Biochemist: The target is a response regulator receiver protein from Bacteroidota, and the binder is a nanobody. Late in CDR3, the nanobody lays a tyrosine against a target helix. What does that residue do, and what surrounds it? These are the two chains, each numbered sequentially from its first residue.

Target: MKEVSILYICRNADIVDTMVRVINKTENWKGVGVQTDDQAMEIFSENNFDIILLGSGIEDASEKRLRSYFTSRCEDVIVIQHYGGGSGLLQTEILQALSQKE
Starting nanobody: QVKLQESGGGLVQPGGSLRLSCASSVPVSSLILMGWYRQAPGKQRELVAGIFKRGKTDYADSVKGRFTISRDDAKNTVFLQMNSLTTEDTAVYYCNAILLGSKDSGYYWGQGTQVTVSS

A model of the two together, with the target as the first chain:
Amino acid sequence: MKEVSILYICRNADIVDTMVRVINKTENWKGVGVQTDDQAMEIFSENNFDIILLGSGIEDASEKRLRSYFTSRCEDVIVIQHYGGGSGLLQTEILQALSQKE
Amino acid sequence: QVKLQESGGGLVQPGGSLRLSCASSVPVSSLILMGWYRQAPGKQRELVAGIFKRGKTDYADSVKGRFTISRDDAKNTVFLQMNSLTTEDTAVYYCNAILLGSKDSGYYWGQGTQVTVSS
């Protein structure tokens, strides 16, 4: 079974809590989440992630800084802007991104 | 499953100090990030302080210089030393932990402990 490690980033702690629970409902997916750019960069530097999900509300400058940080350290990481919607839409977005990477 | 239990909250006068504790059911050294959040009535839960697996700390601007987060691996406990308290620090304080493990990953909360700063 293929495991997928996912880091979710959103400024609202309650939304992070909800999204991490949604992600972890899918078998073989491991989701964690943080609120700040510094938290995201520190955790990414110490752990391996396949997918980074940027939640709504992430400022343009932060998105550019985060994307540059992640891709400079891991060529294979996939960064996705998540607009919301149900767990089915999230799952489809992630699966599509993983299939195109191959 | 990570279980977190906060303690040390209470009523304190402005200018006073409190030390919060968060006991973890798993080794705190295995958690990639532990931290304290707080929520005042009618407000969103906000980050207060965090401590990463390797010991780097992070603080909200509003508490820098007054609060100190620390970790005791032998006690499986994270602490928040709160000094120079003001009424604006009144909130329920929640311990939070992030586990990224081979069989379990997640974002875990304690039940919270009330801190009330009042003269």

Structural biologist: That is the binder's Tyr107. It packs on the target's Val16, Asp17 and Val20 and hydrogen-bonds to Gln35. Elsewhere in CDR3, Leu100 covers Lys30, Val32, Asn47 and Phe49. CDR2 reaches a second helix, where Phe52 packs on Gln39, Glu42 and Ile43, and Lys56 pairs with Glu42. All of this, structures and outcomes alike, is computed; no assay stands behind it.

Biochemist: The first step combines two mutations, Phe52Asn and Leu100Thr. Both old residues are greasy: Phe52 sits on Gln39, Glu42 and Ile43, and Leu100 on Lys30, Val32, Asn47 and Phe49. What happens when both turn polar?

Structural biologist: The pair is predicted to be severely damaging, so the starting design stays the parent. The model finds no reliable placement for either new side chain. Losing two hydrophobic anchors together is a likely reason, though the step cannot say which matters more.

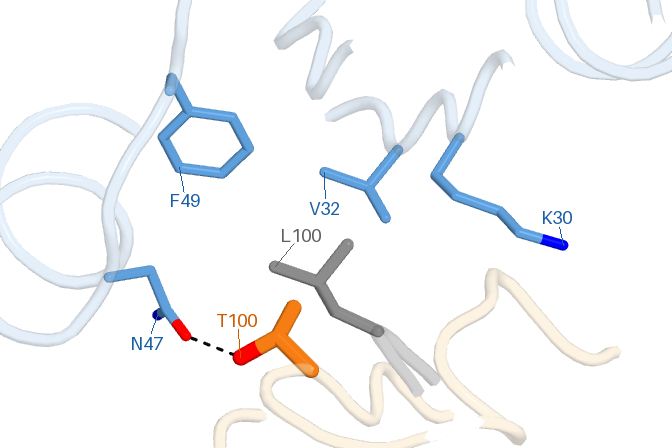
Close-up of Leu100Thr, old side chain gray and new one orange, with the target's Lys30, Val32, Asn47 and Phe49 in blue. The close-ups each come from a single predicted structure, whose polar contacts are dashed; the text follows the consensus of the predictions, so the two can differ.

Biochemist: Next come Phe52Asp and Ser102Lys, again on the starting design. Phe52 has the contacts just described, while Ser102, in CDR3, only skirts the target's Glu3 and Lys30. How does this pair fare?

Structural biologist: It is expected to reduce affinity greatly, and the parent is unchanged. Again, neither new residue is placed reliably. Asp52 would bring a negative charge toward the target's Glu42, which probably hurts, but Lys102 may share the blame.

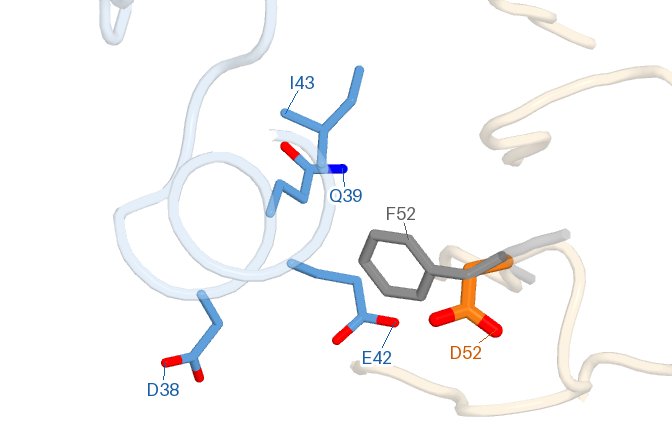
Close-up of Phe52Asp with the target's Asp38, Gln39, Glu42 and Ile43.

Biochemist: The third step is Lys53Arg, a single mutation in CDR2 that keeps the positive charge. Lys53 has no steady target contact in the parent. Does arginine find one?

Structural biologist: It does, a salt bridge with the target's Glu46, yet the mutant is expected to be a weaker binder and is not kept. In CDR3, Ser105 no longer packs on Lys30, and Tyr107 loses its hydrogen bond to Gln35. The new charge pair apparently doesn't repay those losses.

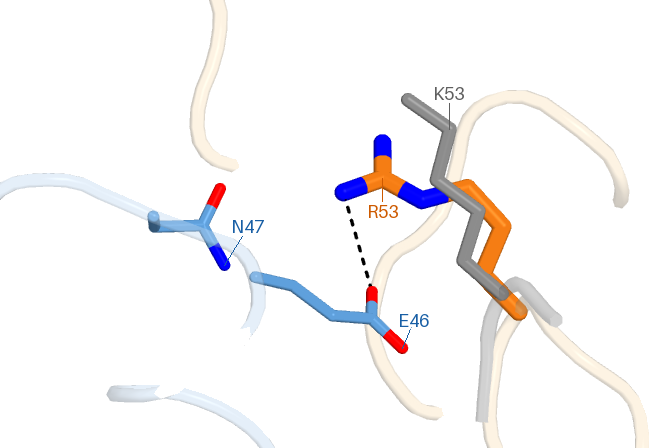
Close-up of Lys53Arg with the target's Glu46 and Asn47.

Biochemist: Now Gly106Ser, beside the key tyrosine. Gly106 comes close to the target's Val20, Asn24, Gly31 and Val32 without really packing. What does a small hydroxyl do there?

Structural biologist: Predicted affinity is much lower, so glycine stays. Ser106 does hydrogen-bond to the backbone of the target's Gly31. But Leu100 loses Phe49, and Ser105 loses both its backbone hydrogen bond to Asn24 and its packing on Lys30. Even a small side chain may be too much here.

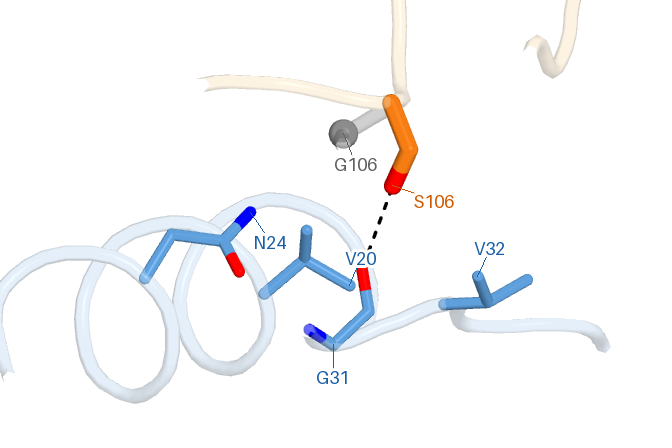
Close-up of Gly106Ser with the target's Val20, Asn24, Gly31 and Val32.

Biochemist: The next step changes both neighbors of that glycine: Ser105Asn and Tyr107Arg. Ser105 hydrogen-bonds through its backbone to Asn24 and packs on Lys30. Tyr107 has its helix contacts and Gln35. Could arginine exploit the target's Asp17?

Structural biologist: It forms that salt bridge, packs on Val16 and Gly33, and hydrogen-bonds to the backbone of Gly33. Even so, the pair is predicted to be strongly damaging, and the parent holds. Asn105 makes only glancing contacts, and Ile98 no longer packs on Val32. Arginine offers charge but not an aromatic face, a plausible part of the problem; the share due to Asn105 is unknown.

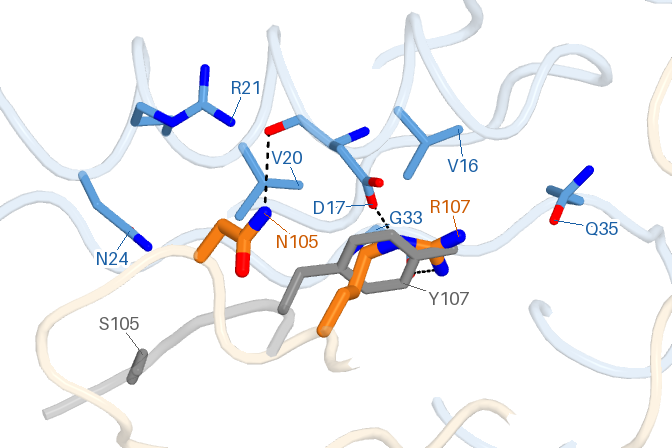
Close-up of Ser105Asn and Tyr107Arg with the target's Val16, Asp17, Val20, Arg21, Asn24, Gly33 and Gln35.

Biochemist: Back to Gly106, this time as Gly106His. The glycine's surroundings are unchanged: Val20, Asn24, Gly31 and Val32, all only grazed. Can a ring fit?

Structural biologist: The mutation is expected to weaken binding severely, and the parent remains as it was. The model cannot settle His106 in the interface. With serine also disfavored, side-chain size is a reasonable suspect.

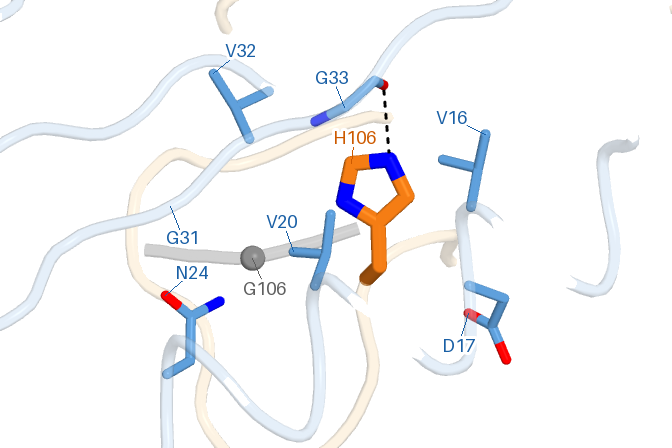
Close-up of Gly106His with the target's Val16, Asp17, Val20, Asn24, Gly31, Val32 and Gly33.

Biochemist: Asp104Glu follows, a longer side chain with the same charge. Asp104 has no steady contact with the target. Does the extra length matter?

Structural biologist: It is predicted to be advantageous, and the Glu104 design becomes the parent. Glu104 itself still has no steady target contact. The one recorded gain is that Tyr107 now also packs on the target's Gly33. The contacts don't really explain the improvement.

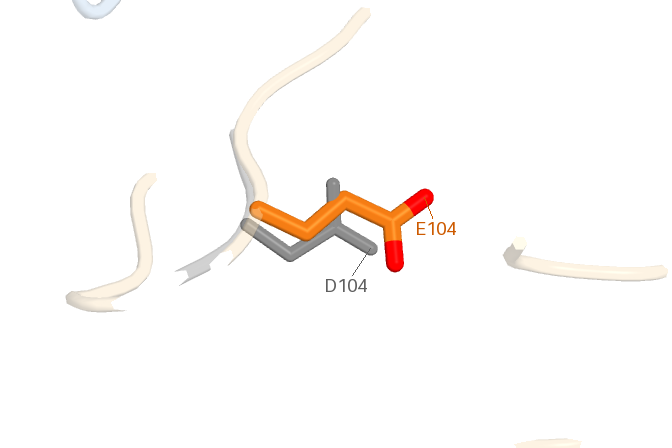
Close-up of Asp104Glu; no target residue is close enough to be drawn.

Biochemist: On that parent, the step is Ser102Asp. Ser102 now makes a backbone hydrogen bond to the target's Lys30. Would an acid do more beside a lysine?

Structural biologist: The mutation is predicted to be tolerated, with affinity about unchanged, and serine is retained. Asp102 merely brushes Glu3 and Lys30, the backbone hydrogen bond disappears, and Tyr107 gives up Gly33. Any attraction to Lys30 may be offset by the nearby negative charge of Glu3.

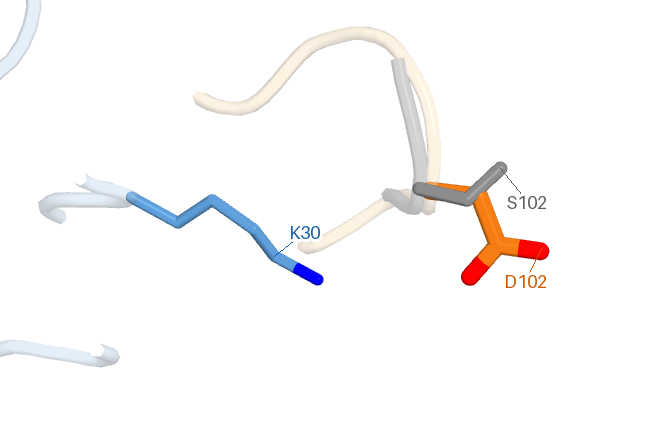
Close-up of Ser102Asp with the target's Lys30.

Biochemist: Two mutations come next: Arg54Tyr in CDR2 and Ser105Asn in CDR3. Arg54 packs on the target's Glu46; Ser105 has its backbone hydrogen bond to Asn24 and its packing on Lys30. What does the pair do?

Structural biologist: It is expected to be a far weaker binder, leaving the parent in place. Tyr54 still packs on Glu46 but lacks arginine's complementary charge. Asn105 packs on Lys30 and Val32 without the hydrogen bond to Asn24, and Tyr107 loses Gln35. Either mutation could be responsible.

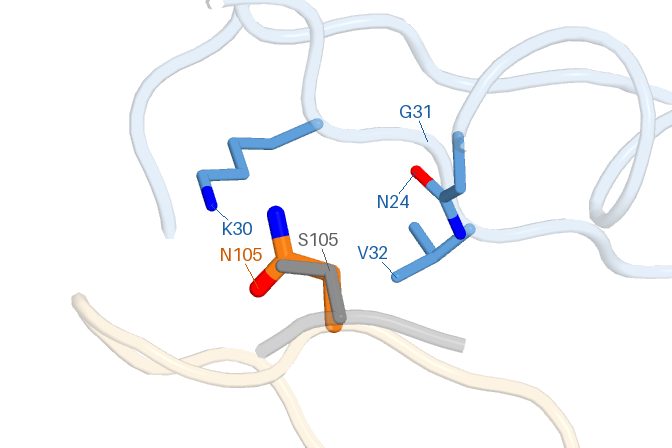
Close-up of Ser105Asn with the target's Asn24, Lys30, Gly31 and Val32.

Biochemist: Another pair: Ile98Gln and Ser105Ala. Ile98 packs on the target's Val32, and Ser105 has the same two contacts as before. One residue gains polarity and the other loses it. Which way does affinity go?

Structural biologist: Predicted affinity is higher, and both mutations carry forward in the new parent. Gln98 hydrogen-bonds to the backbone of Gly33, while Ala105 keeps its packing on Lys30 but not the bond to Asn24. There are costs too: Leu33 leaves Gln39 and Ile43, and Tyr37 loses a hydrogen bond to Gln35. Gln98's new bond may help, but the two effects can't be separated.

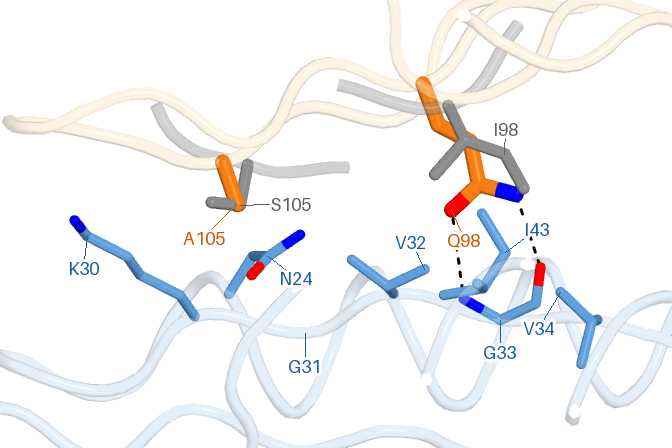
Close-up of Ile98Gln and Ser105Ala with the target's Asn24, Lys30, Gly31, Val32, Gly33, Val34 and Ile43.

Biochemist: Tyr107Gly now tests the tyrosine alone. In this parent it packs on Val16, Asp17 and Val20. What is left without its side chain?

Structural biologist: Very little: the mutation is predicted to be highly damaging, so Tyr107 stays. Gly107 has no steady target contact, and the whole binding pose shifts. Gln98 loses its bond to Gly33, while Lys53 picks up hydrogen bonds to Glu46 and Asn47. Loss of the large aromatic surface is the likely cause.

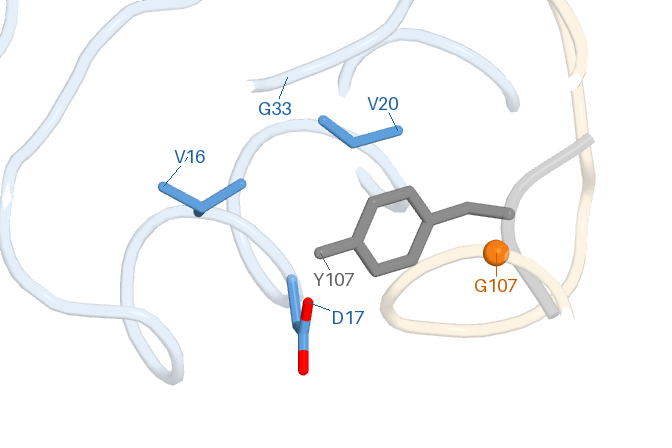
Close-up of Tyr107Gly with the target's Val16, Asp17, Val20 and Gly33.

Biochemist: Asp58Ser is next, at the far end of CDR2. Asp58 hydrogen-bonds to the target's Thr36. Does a smaller, neutral residue hold on?

Structural biologist: It changes partner, hydrogen-bonding to Gln39 instead. The mutant is expected to be a stronger binder and becomes the parent. A small, uncharged polar group seems to suit this spot.

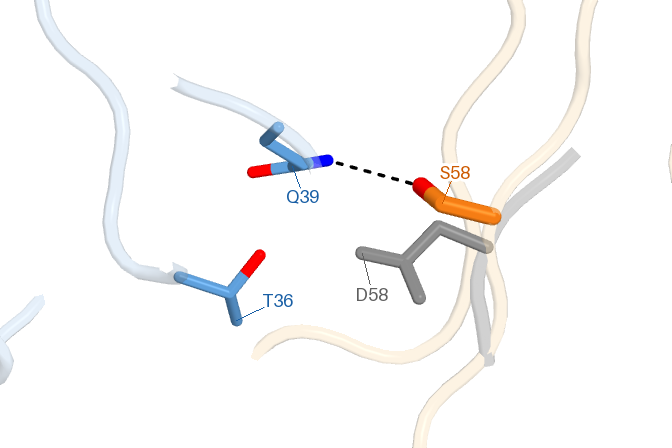
Close-up of Asp58Ser with the target's Thr36 and Gln39.

Biochemist: Then Gly50Thr, also in CDR2. Gly50 barely reaches that same Gln39. Would a second hydroxyl help?

Structural biologist: Predicted affinity is lower, and glycine is kept. Thr50 hydrogen-bonds to Gln39, but Ser58 loses its own bond there, although Leu33 regains packing on Ile43. One polar contact seems merely to replace another, with added bulk.

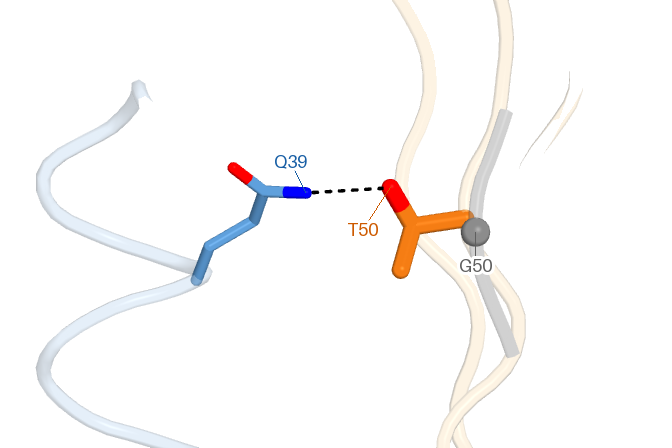
Close-up of Gly50Thr with the target's Gln39.

Biochemist: Phe52 returns as Phe52Ile, on its own this time. The ring still covers Gln39, Glu42 and Ile43. Is a hydrophobic residue of another shape enough?

Structural biologist: The change is predicted to be damaging, so the ring stays. Ile52 packs only on Ile43. Arg54 exchanges a backbone hydrogen bond for a salt bridge, both with Glu46, and Ser58 loses Gln39. The smaller side chain probably covers too little of the helix.

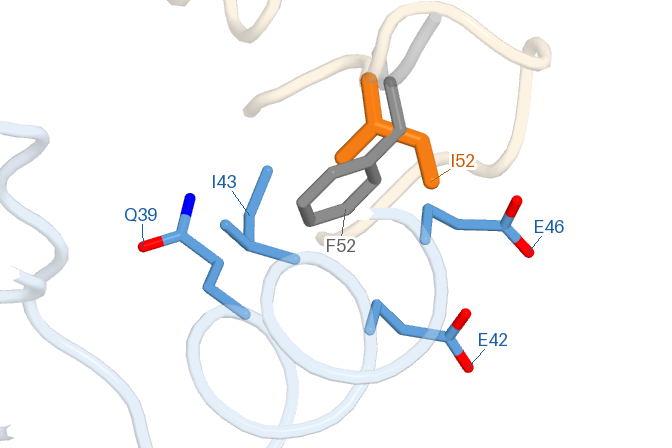
Close-up of Phe52Ile with the target's Gln39, Glu42, Ile43 and Glu46.

Biochemist: In CDR1, the step is Ile32Val. Ile32 packs on the target's Val32 and Ile43. Does trimming it slightly matter?

Structural biologist: Hardly: predicted affinity is essentially level, and isoleucine remains in the parent. Val32 of the binder keeps Ile43 but leaves the target's Val32, which Gln98 now packs on. Lys56 loses its salt bridge with Glu42. The two side chains are similar enough in size and greasiness to make this unsurprising.

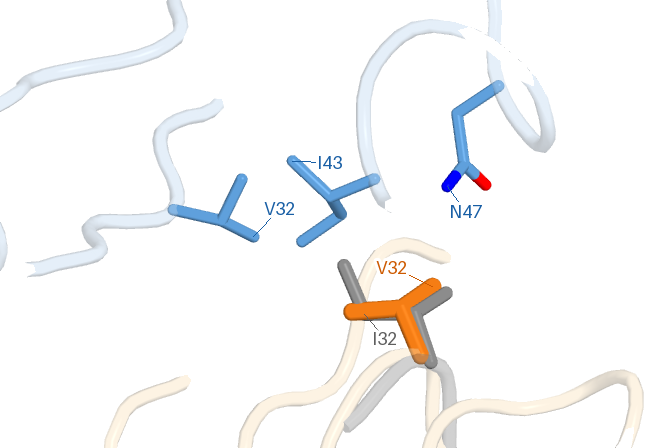
Close-up of Ile32Val with the target's Val32, Ile43 and Asn47.

Biochemist: Position 58 comes up again, as Ser58Lys. Ser58 hydrogen-bonds to Gln39, and the target's Asp38 is nearby. Does a positive charge profit from it?

Structural biologist: Lys58 does pack on Asp38, but the mutation is expected to reduce affinity, and serine stays. The bond to Gln39 is gone, as is Arg54's backbone hydrogen bond to Glu46. A long, charged chain seems a poorer fit than a short neutral one.

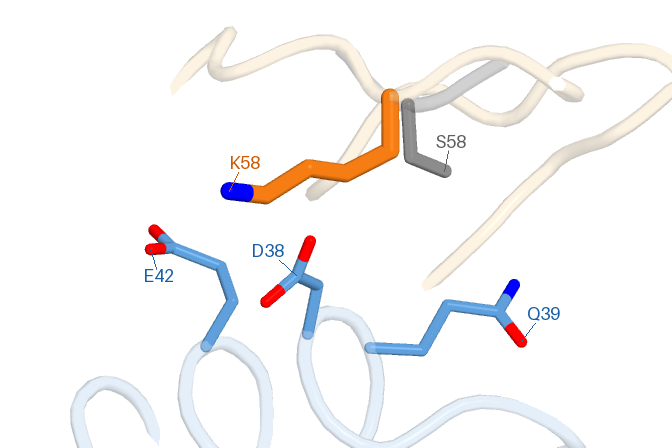
Close-up of Ser58Lys with the target's Asp38, Gln39 and Glu42.

Biochemist: And Phe52Leu? The phenylalanine has the same three contacts, and leucine is flexible and hydrophobic.

Structural biologist: It is predicted to be a weaker binder, so the parent stands. Leu52 keeps Glu42 and Ile43 but drops Gln39. Arg54 again loses its backbone bond to Glu46, and Leu100 loses Asn47, despite new packing by Leu33 on Ile43. Greasiness alone seems insufficient without the ring's breadth.

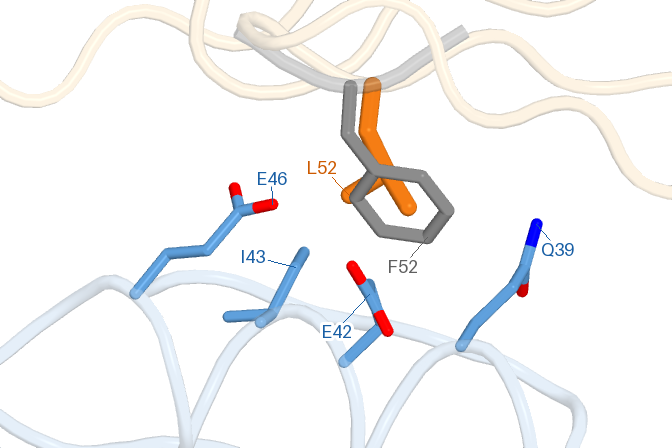
Close-up of Phe52Leu with the target's Gln39, Glu42, Ile43 and Glu46.

Biochemist: So which design comes out best overall?

Structural biologist: The parent from the Asp58Ser step, which also carries Asp104Glu, Ile98Gln and Ser105Ala. It is predicted to bind much more strongly than the starting nanobody.

Best design: QVKLQESGGGLVQPGGSLRLSCASSVPVSSLILMGWYRQAPGKQRELVAGIFKRGKTSYADSVKGRFTISRDDAKNTVFLQMNSLTTEDTAVYYCNAQLLGSKEAGYYWGQGTQVTVSS

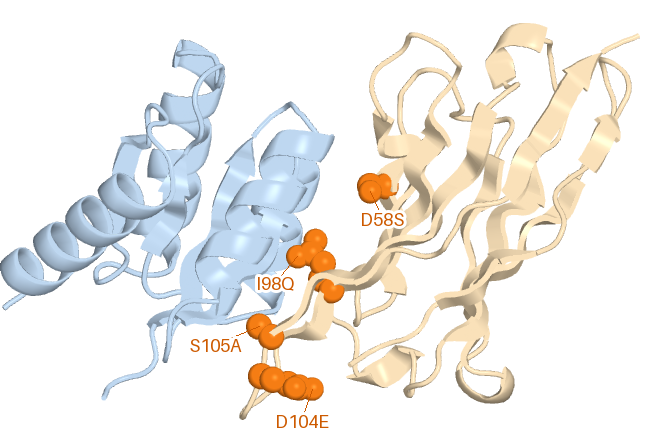
The whole final complex, target pale blue and binder pale orange, with the side chains that differ from the start as orange spheres.

Biochemist: What, then, does this target want from a binder?

Structural biologist: The predictions favor two aromatic anchors. Position 107 wants tyrosine against Val16, Asp17 and Val20: glycine alone fails badly, as does arginine paired with Ser105Asn. Position 52 wants phenylalanine over Gln39, Glu42 and Ile43; isoleucine and leucine each fall short, and the polar swaps fare far worse, though only in pairs. Leu100 looks like a third, hydrophobic anchor, but it was changed only alongside Phe52.

Around them, the predictions favor small residues: glycine at 50 and 106, and serine at 58. Position 32 accepts isoleucine or valine, and 102 accepts serine or aspartate. Glutamate at 104 is favored for reasons the contacts don't show. Gln98 and Ala105 are favored as a pair, while asparagine at 105 appears only in poor pairs.

Lys56 matches Glu42 in charge, and Arg54 matches Glu46, but neither is tested alone. What to avoid is buying a new polar contact at the expense of packing: Lys53Arg, Gly106Ser and Gly50Thr all gain one, and all are predicted to bind less well.